# Fitting an Antibody Fv to Sirohydrochlorin Cobaltochelatase

The site on sirohydrochlorin cobaltochelatase from *Saccharolobus islandicus* posed a problem of mixed chemistry. Its helices carried acidic and basic side chains close together, while a neighboring strand offered leucine, valine and phenylalanine. A binder had to cover nonpolar surface without leaving charged groups stripped of both water and partners.

Target sequence: MLGVLLVLHGSKIPEWKDVGIKYAEYLSRYFNLVEFGFLEFNKPTLSEALSNLLAKGANKIVVVPLLFATGTHFKRDIPRLLGIDGDEKKIQYMGKEIEIIIADPLGFDEKIGEVLVKRVNETYNKNY

Starting Fv: VH: EVTLKESGPALVKPTQTLTLTCTFSGFSLATQPFKAGWIRQPPGKALEWLANIYSDDGKFYNPSLKNRLTISKDTSKNQVVLTMTNMDPVDTATYYCARRGVTYFDVWGQGTMVTVSS VL: DIQMTQSPSSLSASVGDRVTITCLASEDISDYLAWYQQKPGKAPKLLIYAASILQSGVPSRFSGSGSGTDYTLTISSLQPEDFATYYCQQLYTEPTTFGGGTKVEIK

This is the structural model for those sequences.
Amino acid sequence: MLGVLLVLHGSKIPEWKDVGIKYAEYLSRYFNLVEFGFLEFNKPTLSEALSNLLAKGANKIVVVPLLFATGTHFKRDIPRLLGIDGDEKKIQYMGKEIEIIIADPLGFDEKIGEVLVKRVNETYNKNY
Amino acid sequence: EVTLKESGPALVKPTQTLTLTCTFSGFSLATQPFKAGWIRQPPGKALEWLANIYSDDGKFYNPSLKNRLTISKDTSKNQVVLTMTNMDPVDTATYYCARRGVTYFDVWGQGTMVTVSS
Amino acid sequence: DIQMTQSPSSLSASVGDRVTITCLASEDISDYLAWYQQKPGKAPKLLIYAASILQSGVPSRFSGSGSGTDYTLTISSLQPEDFATYYCQQLYTEPTTFGGGTKVEIK
Repeated sequence: MLGVLLVLHGSKIPEWKDVGIKYAEYLSRYFNLVEFGFLEFNKPTLSEALSNLLAKGANKIVVVPLLFATGTHFKRDIPRLLGIDGDEKKIQYMGKEIEIIIADPLGFDEKIGEVLVKRVNETYNKNY
Repeated sequence: EVTLKESGPALVKPTQTLTLTCTFSGFSLATQPFKAGWIRQPPGKALEWLANIYSDDGKFYNPSLKNRLTISKDTSKNQVVLTMTNMDPVDTATYYCARRGVTYFDVWGQGTMVTVSS
Repeated sequence: DIQMTQSPSSLSASVGDRVTITCLASEDISDYLAWYQQKPGKAPKLLIYAASILQSGVPSRFSGSGSGTDYTLTISSLQPEDFATYYCQQLYTEPTTFGGGTKVEIK
């Protein structure tokens, strides 16, 4: 069963946390098992979120960073915080083998560009 | 707009099996991922979760009622179905179905009152 | 199983009052907490999810706060339509569990 682990950076600022969680709820309209975990500052942690997915019966995990940067810190930090080694790996959990694959961050996407255009137009029209 | 509607008998005798149906409107169970659950509420009492079903046929039950509950789906009819065996007067309640997200149940049916009485 | 202790079980308040309702979880639920409003004869209505996120269409006088095991629903200025029963729910682990409810009555 597919599990989706949305990775959020976390923040001491509540608004940033809330936006990330709204994206997890958005994903839950398209995937059955969705959990979210934070790199810093907030709960649940990545390992807690992964454990929750596995407890709900997930055995193939797609880890999705809600991040713009593809930087090496997130590619290395996410596997390290999840306790996995190398690129994509099979790991043992409760005597059961599971698979974990880390997706690329958002980077550039035309759909994100469309939102930026929308924000410019809305702000211009309201104020000028 | 997604709406849910419960249907089933208003009266059930002790020991009988209750079957409740939740029909989705404005949302296709056959073509879209979904999570749905059943919750009940005895008159004047708190809400009690009964079961969830996921579109990939994942099923989760309240452990206190596990041996009495069966949840299933019929995507061709756009329905989720709850079966509860060996009904007892203490099971008298309003039964709700609801759509589940990660951190909420956001869409609820109107509920159906089920009385268990001889 | 995670127990949710909701308090008070009932309260009386006047229009314009600030009302607070608390839920205590027996274990850390990592903000997997929803608040619902229920009027007599009606289904519960989602107010707040993830402890603090206001559901679309819900008036801004409703707010949620807290973390870990301690969570609070606040109504900043009670309105006539807010007299109802309120429930919290944890969705962190199965079985998902509700608080006992708080009935808010007119005084």

All structures and binding outcomes here were predicted by computer, not measured. Binder residues are marked HC (heavy chain) or LC (light chain) and numbered sequentially along each chain; unmarked residues belong to the target. Each variant was built on and compared with the baseline, the best design up to that point.

## 1. HC Asp56→Asn

HC Asp56→Asn left predicted affinity about the same, and the starting design remained the baseline. Both side chains lay against the target's Met1 and Asn32, which suggested that the negative charge at this CDR-H2 position mattered little.

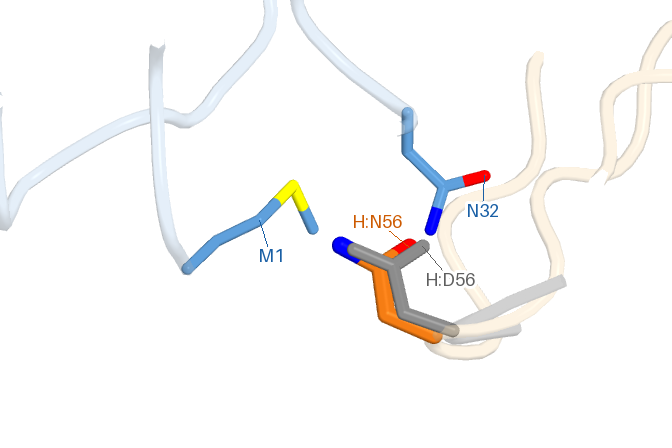
HC Asp56→Asn with target Met1 and Asn32, showing the old side chain in gray, the new one in orange and the target residues in blue. Throughout, dashed lines are the polar contacts of just the one model drawn; the text counts only contacts that most of the models share.

## 2. LC Tyr49→Gln

The framework edit LC Tyr49→Gln was strongly disfavored by the calculation and was discarded. The tyrosine had rested against target Glu25, but with glutamine the Fv could not be placed reliably. The ring may have supported nearby binding loops as well as touching the target.

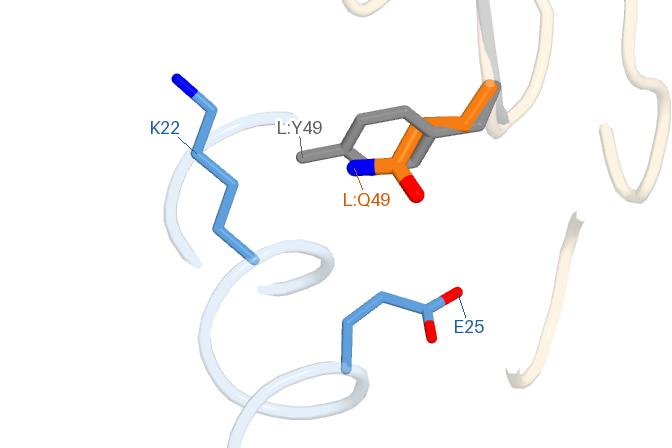
LC Tyr49→Gln with target Lys22 and Glu25.

## 3. HC Pro33→Glu

HC Pro33→Glu, in CDR-H1, was computed to be roughly neutral and was not kept. Glutamate preserved proline's contact with target Tyr30 and added a hydrogen bond to Asn32. The cost of taking a carboxylate out of water may have offset that bond.

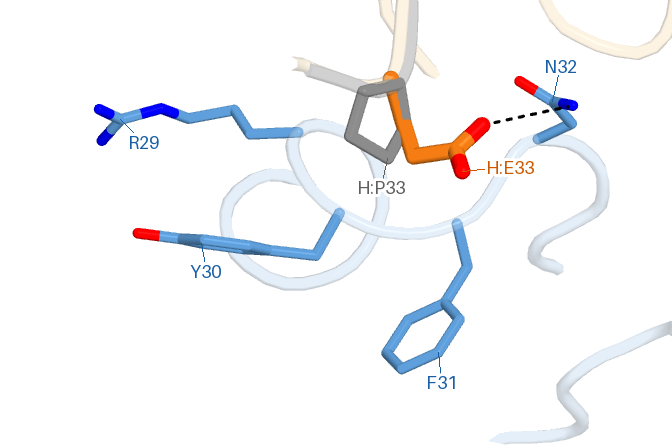
HC Pro33→Glu with target Arg29, Tyr30, Phe31 and Asn32.

## 4. HC Gly58→Leu

Predicted affinity rose slightly with HC Gly58→Leu, and this variant became the baseline. Glycine had made no persistent contact from this CDR-H2 position, whereas leucine reached target Met1 and Leu33. Bringing these nonpolar side chains together probably supplied the small gain.

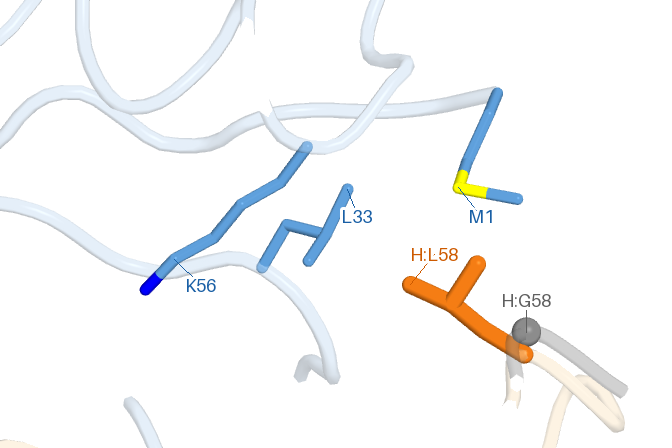
HC Gly58→Leu with target Met1, Leu33 and Lys56.

## 5. HC Ser55→Asn

The calculation was indifferent to HC Ser55→Asn, so serine stayed. This CDR-H2 residue kept its backbone hydrogen bond with target Asn32 but lost the side-chain one. Other heavy-chain contacts shifted, and LC Asp28 gained a salt bridge to target Lys43, so gains and losses may have balanced.

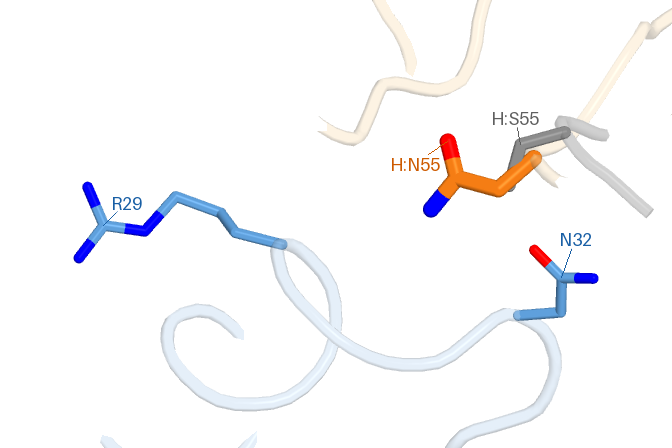
HC Ser55→Asn with target Arg29 and Asn32.

## 6. LC Tyr32→Trp

With LC Tyr32→Trp, predicted affinity fell sharply, and the baseline stood. The CDR-L1 tyrosine had hydrogen-bonded to target Glu35 while fitting against Phe36 and Pro44. No dependable binding mode emerged for tryptophan, plausibly because it lacked the hydroxyl and needed more room.

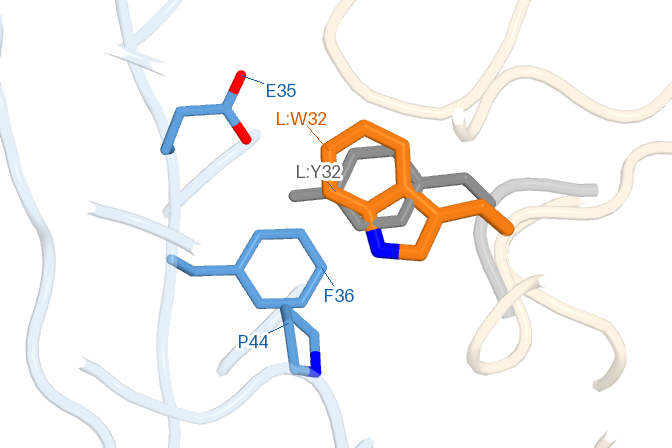
LC Tyr32→Trp with target Glu35, Phe36 and Pro44.

## 7. HC Tyr104→Lys

HC Tyr104→Lys, in CDR-H3, made little difference to predicted affinity and was not adopted. Lysine stayed against target Glu25 but lost tyrosine's hydrogen bond to it, and no salt bridge appeared despite the opposite charges. That hydrogen bond therefore seemed dispensable.

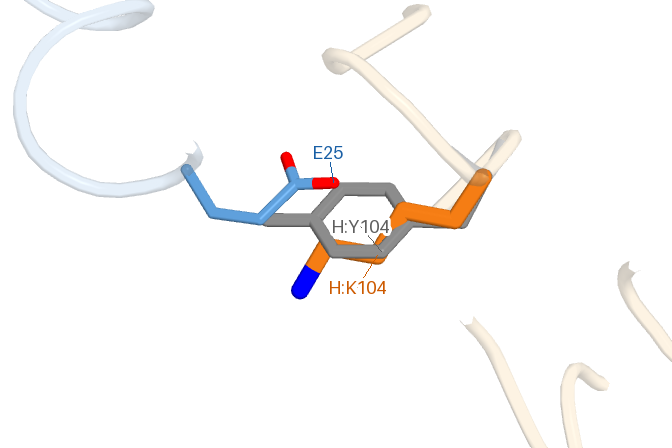
HC Tyr104→Lys with target Glu25.

## 8. HC Asp56→Tyr, HC Val102→Arg, LC Ser30→Phe and LC Tyr92→His

Together, HC Asp56→Tyr, HC Val102→Arg, LC Ser30→Phe and LC Tyr92→His were computed to be unfavorable, and none was carried forward. In CDR-H3, HC Arg102 retained valine's contacts with target Val34 and Phe36, reached Ala24 and formed a salt bridge with Glu25. However, HC Tyr56 only grazed Asn32, to which aspartate had hydrogen-bonded in the baseline.

LC Phe30 in CDR-L1 gave up serine's contacts with Lys43 and Pro44 and merely brushed Glu48. LC His92 in CDR-L3 traded contact with Asn52 for a backbone hydrogen bond to Lys56. The losses may have outweighed the new salt bridge, but no single edit could be blamed.

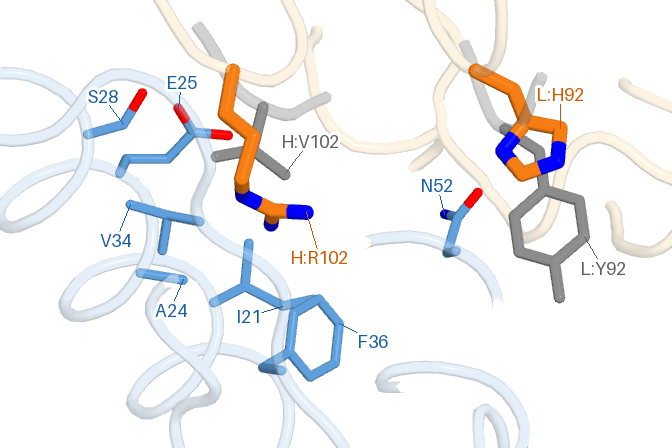
HC Val102→Arg and LC Tyr92→His with target residues including Ala24, Glu25, Val34, Phe36 and Asn52.

## 9. HC Pro33→Trp

The calculation disfavored HC Pro33→Trp, and proline remained. Where proline had touched target Tyr30, tryptophan spread across Arg29, Tyr30 and Asn32 and hydrogen-bonded to the Tyr30 backbone. Meanwhile, HC Tyr54 lost contact with Leu33, and HC Ser55 lost a hydrogen bond to Asn32. The bulky ring apparently made its contacts at the expense of CDR-H2.

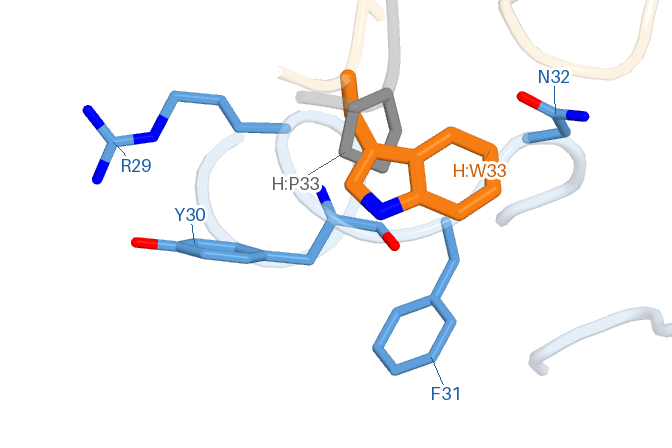
HC Pro33→Trp with target Arg29, Tyr30, Phe31 and Asn32.

## 10. HC Tyr104→Gly

HC Tyr104→Gly caused a large fall in predicted affinity and was dropped. Removing the side chain that had touched and hydrogen-bonded to target Glu25 left the complex poorly defined. Since lysine had been tolerated, the likely problem was lost bulk or a more flexible CDR-H3.

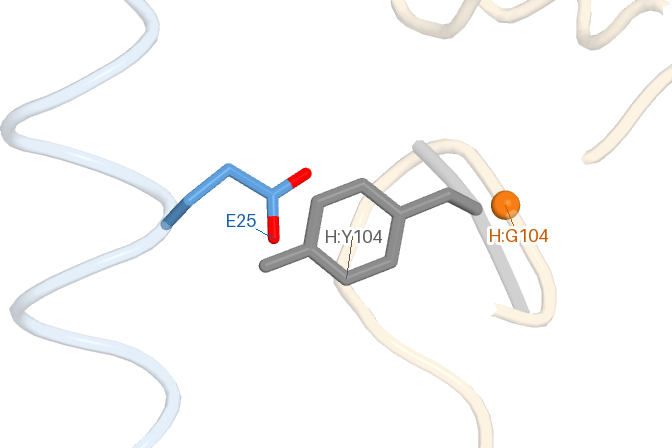
HC Tyr104→Gly with target Glu25.

## 11. LC Tyr49→Asp

LC Tyr49→Asp was computed to be highly unfavorable and was set aside. No reliable complex emerged, although the baseline tyrosine only skimmed target Lys22 and Glu25, too lightly to explain the loss. Repulsion from Glu25 was possible, but neutral glutamine had also fared badly, pointing to a structural role for the ring.

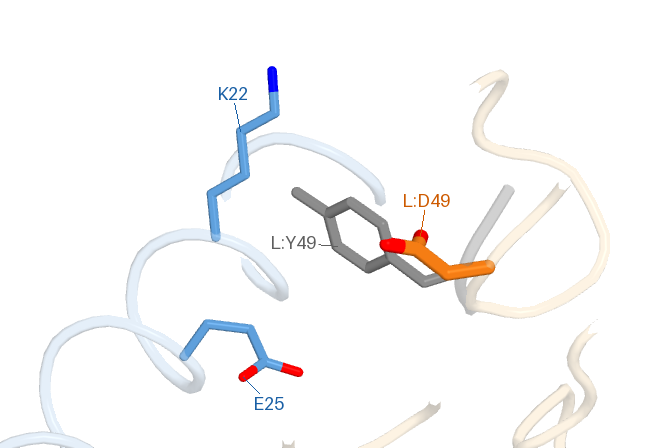
LC Tyr49→Asp with target Lys22 and Glu25.

## 12. HC Tyr104→Gly, LC Asp31→Tyr, LC Tyr32→Ser and LC Ser52→Asp

Combining HC Tyr104→Gly, LC Asp31→Tyr, LC Tyr32→Ser and LC Ser52→Asp made predicted affinity fall steeply, so the baseline was retained. The edits removed the side chain of HC Tyr104 from target Glu25, the salt bridge from LC Asp31 to Lys17, and the LC Tyr32 ring beside Phe36 and Pro44. LC Ser52 had made only a glancing contact with Asp18.

The variant's placement was too uncertain to reveal new contacts. Because the glycine edit had been strongly disfavored alone, the other three could not be judged.

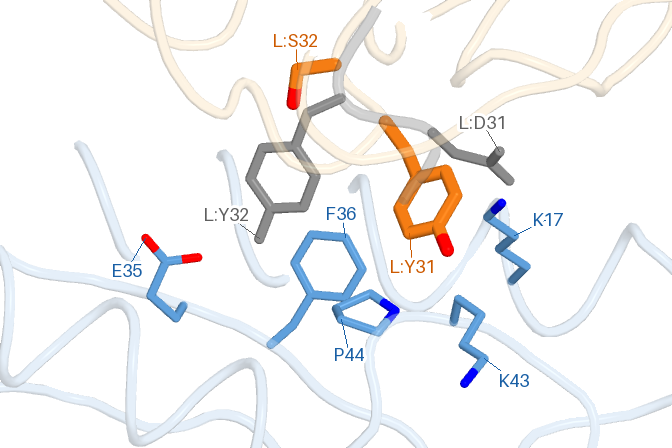
LC Asp31→Tyr and LC Tyr32→Ser with target Lys17, Glu35, Phe36, Lys43 and Pro44.

## 13. LC Ile53→Lys

LC Ile53→Lys, in CDR-L2, was heavily disfavored by the calculation and was not kept. Isoleucine had nestled against Asp18 and Ile21 on a target helix, whereas the lysine variant found no well-defined orientation. A charge beside nonpolar Ile21, with Lys17 and Lys22 nearby, probably cost more than pairing with Asp18 could repay.

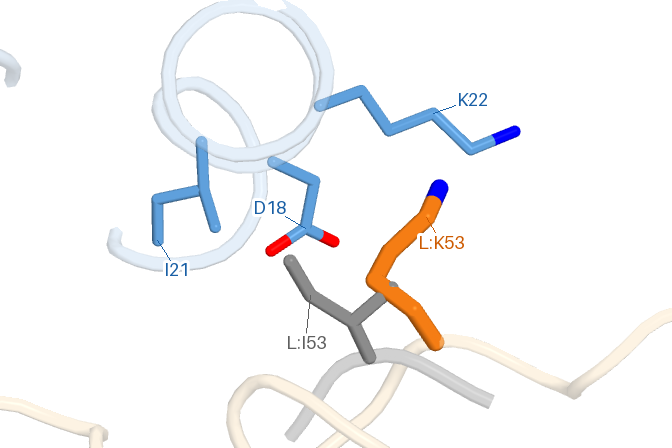
LC Ile53→Lys with target Asp18, Ile21 and Lys22.

## 14. HC Val102→Ile

HC Val102→Ile was computed to be favorable and entered the baseline. Isoleucine preserved valine's backbone hydrogen bond to target Glu25 and its contacts with Glu25, Val34 and Phe36, while also reaching Ala24 and Ser28. The extra carbon seemed to fill space between helix and strand. The gain came even though HC Leu58 lost contact with Met1 and Leu33 in this model.

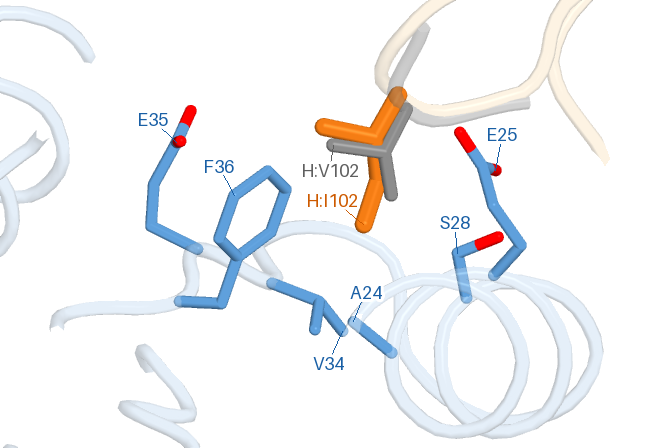
HC Val102→Ile with target Ala24, Glu25, Ser28, Val34, Glu35 and Phe36.

## 15. HC Pro33→Val, HC Asp56→Asn, LC Ser52→Asp and LC Thr93→Asn

With HC Pro33→Val, HC Asp56→Asn, LC Ser52→Asp and LC Thr93→Asn, predicted affinity rose, and all four edits were kept. HC Val33 extended proline's contact with target Tyr30 to Arg29, Phe31 and Asn32. HC Asn56 stayed against Asn32, with a backbone hydrogen bond replacing aspartate's side-chain bond.

LC Asp52 formed a salt bridge with Lys17, which serine had hardly reached, though it also lay near the like charge of Asp18. Neither residue at LC position 93, in CDR-L3, engaged the target consistently, and HC Lys35 lost hydrogen bonds to the target backbone. Broader packing and the salt bridge were plausible contributors, but no variant isolated either.

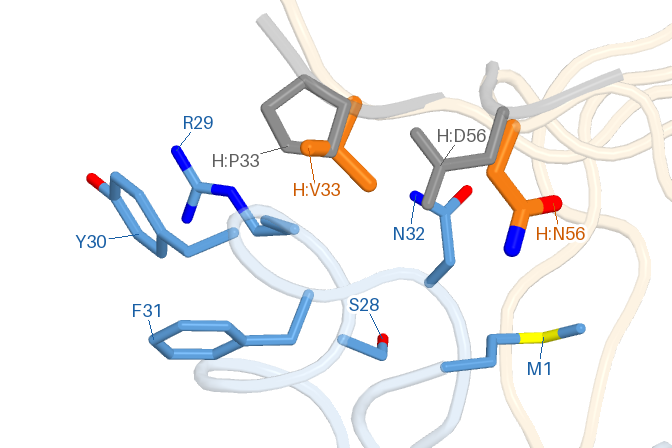
HC Pro33→Val and HC Asp56→Asn with target Met1 and Ser28 through Asn32.

## The resulting design

The best design came from variant 15 and had a far higher predicted affinity than the start. It carried HC Pro33→Val, HC Asp56→Asn, HC Gly58→Leu, HC Val102→Ile, LC Ser52→Asp and LC Thr93→Asn. Its interface was modelled with confidence, and HC Leu58 again met target Met1 and Leu33.

Final Fv: VH: EVTLKESGPALVKPTQTLTLTCTFSGFSLATQVFKAGWIRQPPGKALEWLANIYSNDLKFYNPSLKNRLTISKDTSKNQVVLTMTNMDPVDTATYYCARRGITYFDVWGQGTMVTVSS VL: DIQMTQSPSSLSASVGDRVTITCLASEDISDYLAWYQQKPGKAPKLLIYAADILQSGVPSRFSGSGSGTDYTLTISSLQPEDFATYYCQQLYNEPTTFGGGTKVEIK

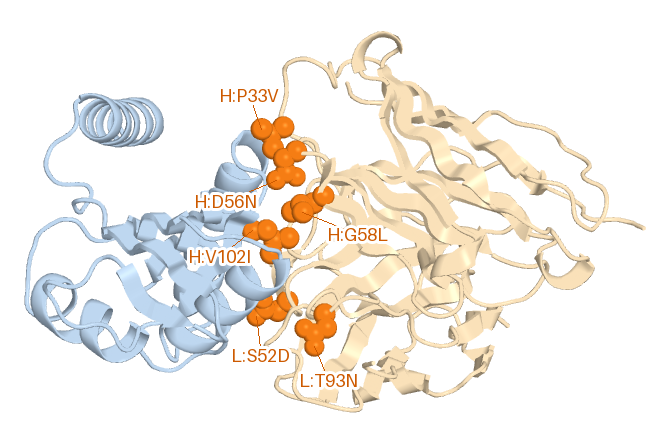
The whole final complex, with the target in pale blue, the binder in pale orange and side chains that differ from the start as orange spheres.

## What the target wanted from a binder

The predictions favored modest additions of nonpolar surface: isoleucine at HC 102, between the target's Ala24–Ser28 helical stretch and Val34 and Phe36, and, by a smaller margin, leucine at HC 58. The best design also kept hydrogen bonds from CDR-H3 to Glu25 and from CDR-H2 to Asn32, along with the salt bridge from LC Asp31 to Lys17. Compact valine at HC 33 and a second acid at LC 52 were favored only as part of a group.

The predictions also favored retaining tyrosine at LC 32 and LC 49, nonpolar isoleucine at LC 53, and a substantial side chain, tyrosine or lysine, at HC 104. They argued against tryptophan at HC 33 or LC 32, smaller polar residues at LC 49, lysine at LC 53 and glycine at HC 104. A new hydrogen bond or salt bridge did not guarantee higher predicted affinity, especially when existing contacts were lost alongside it.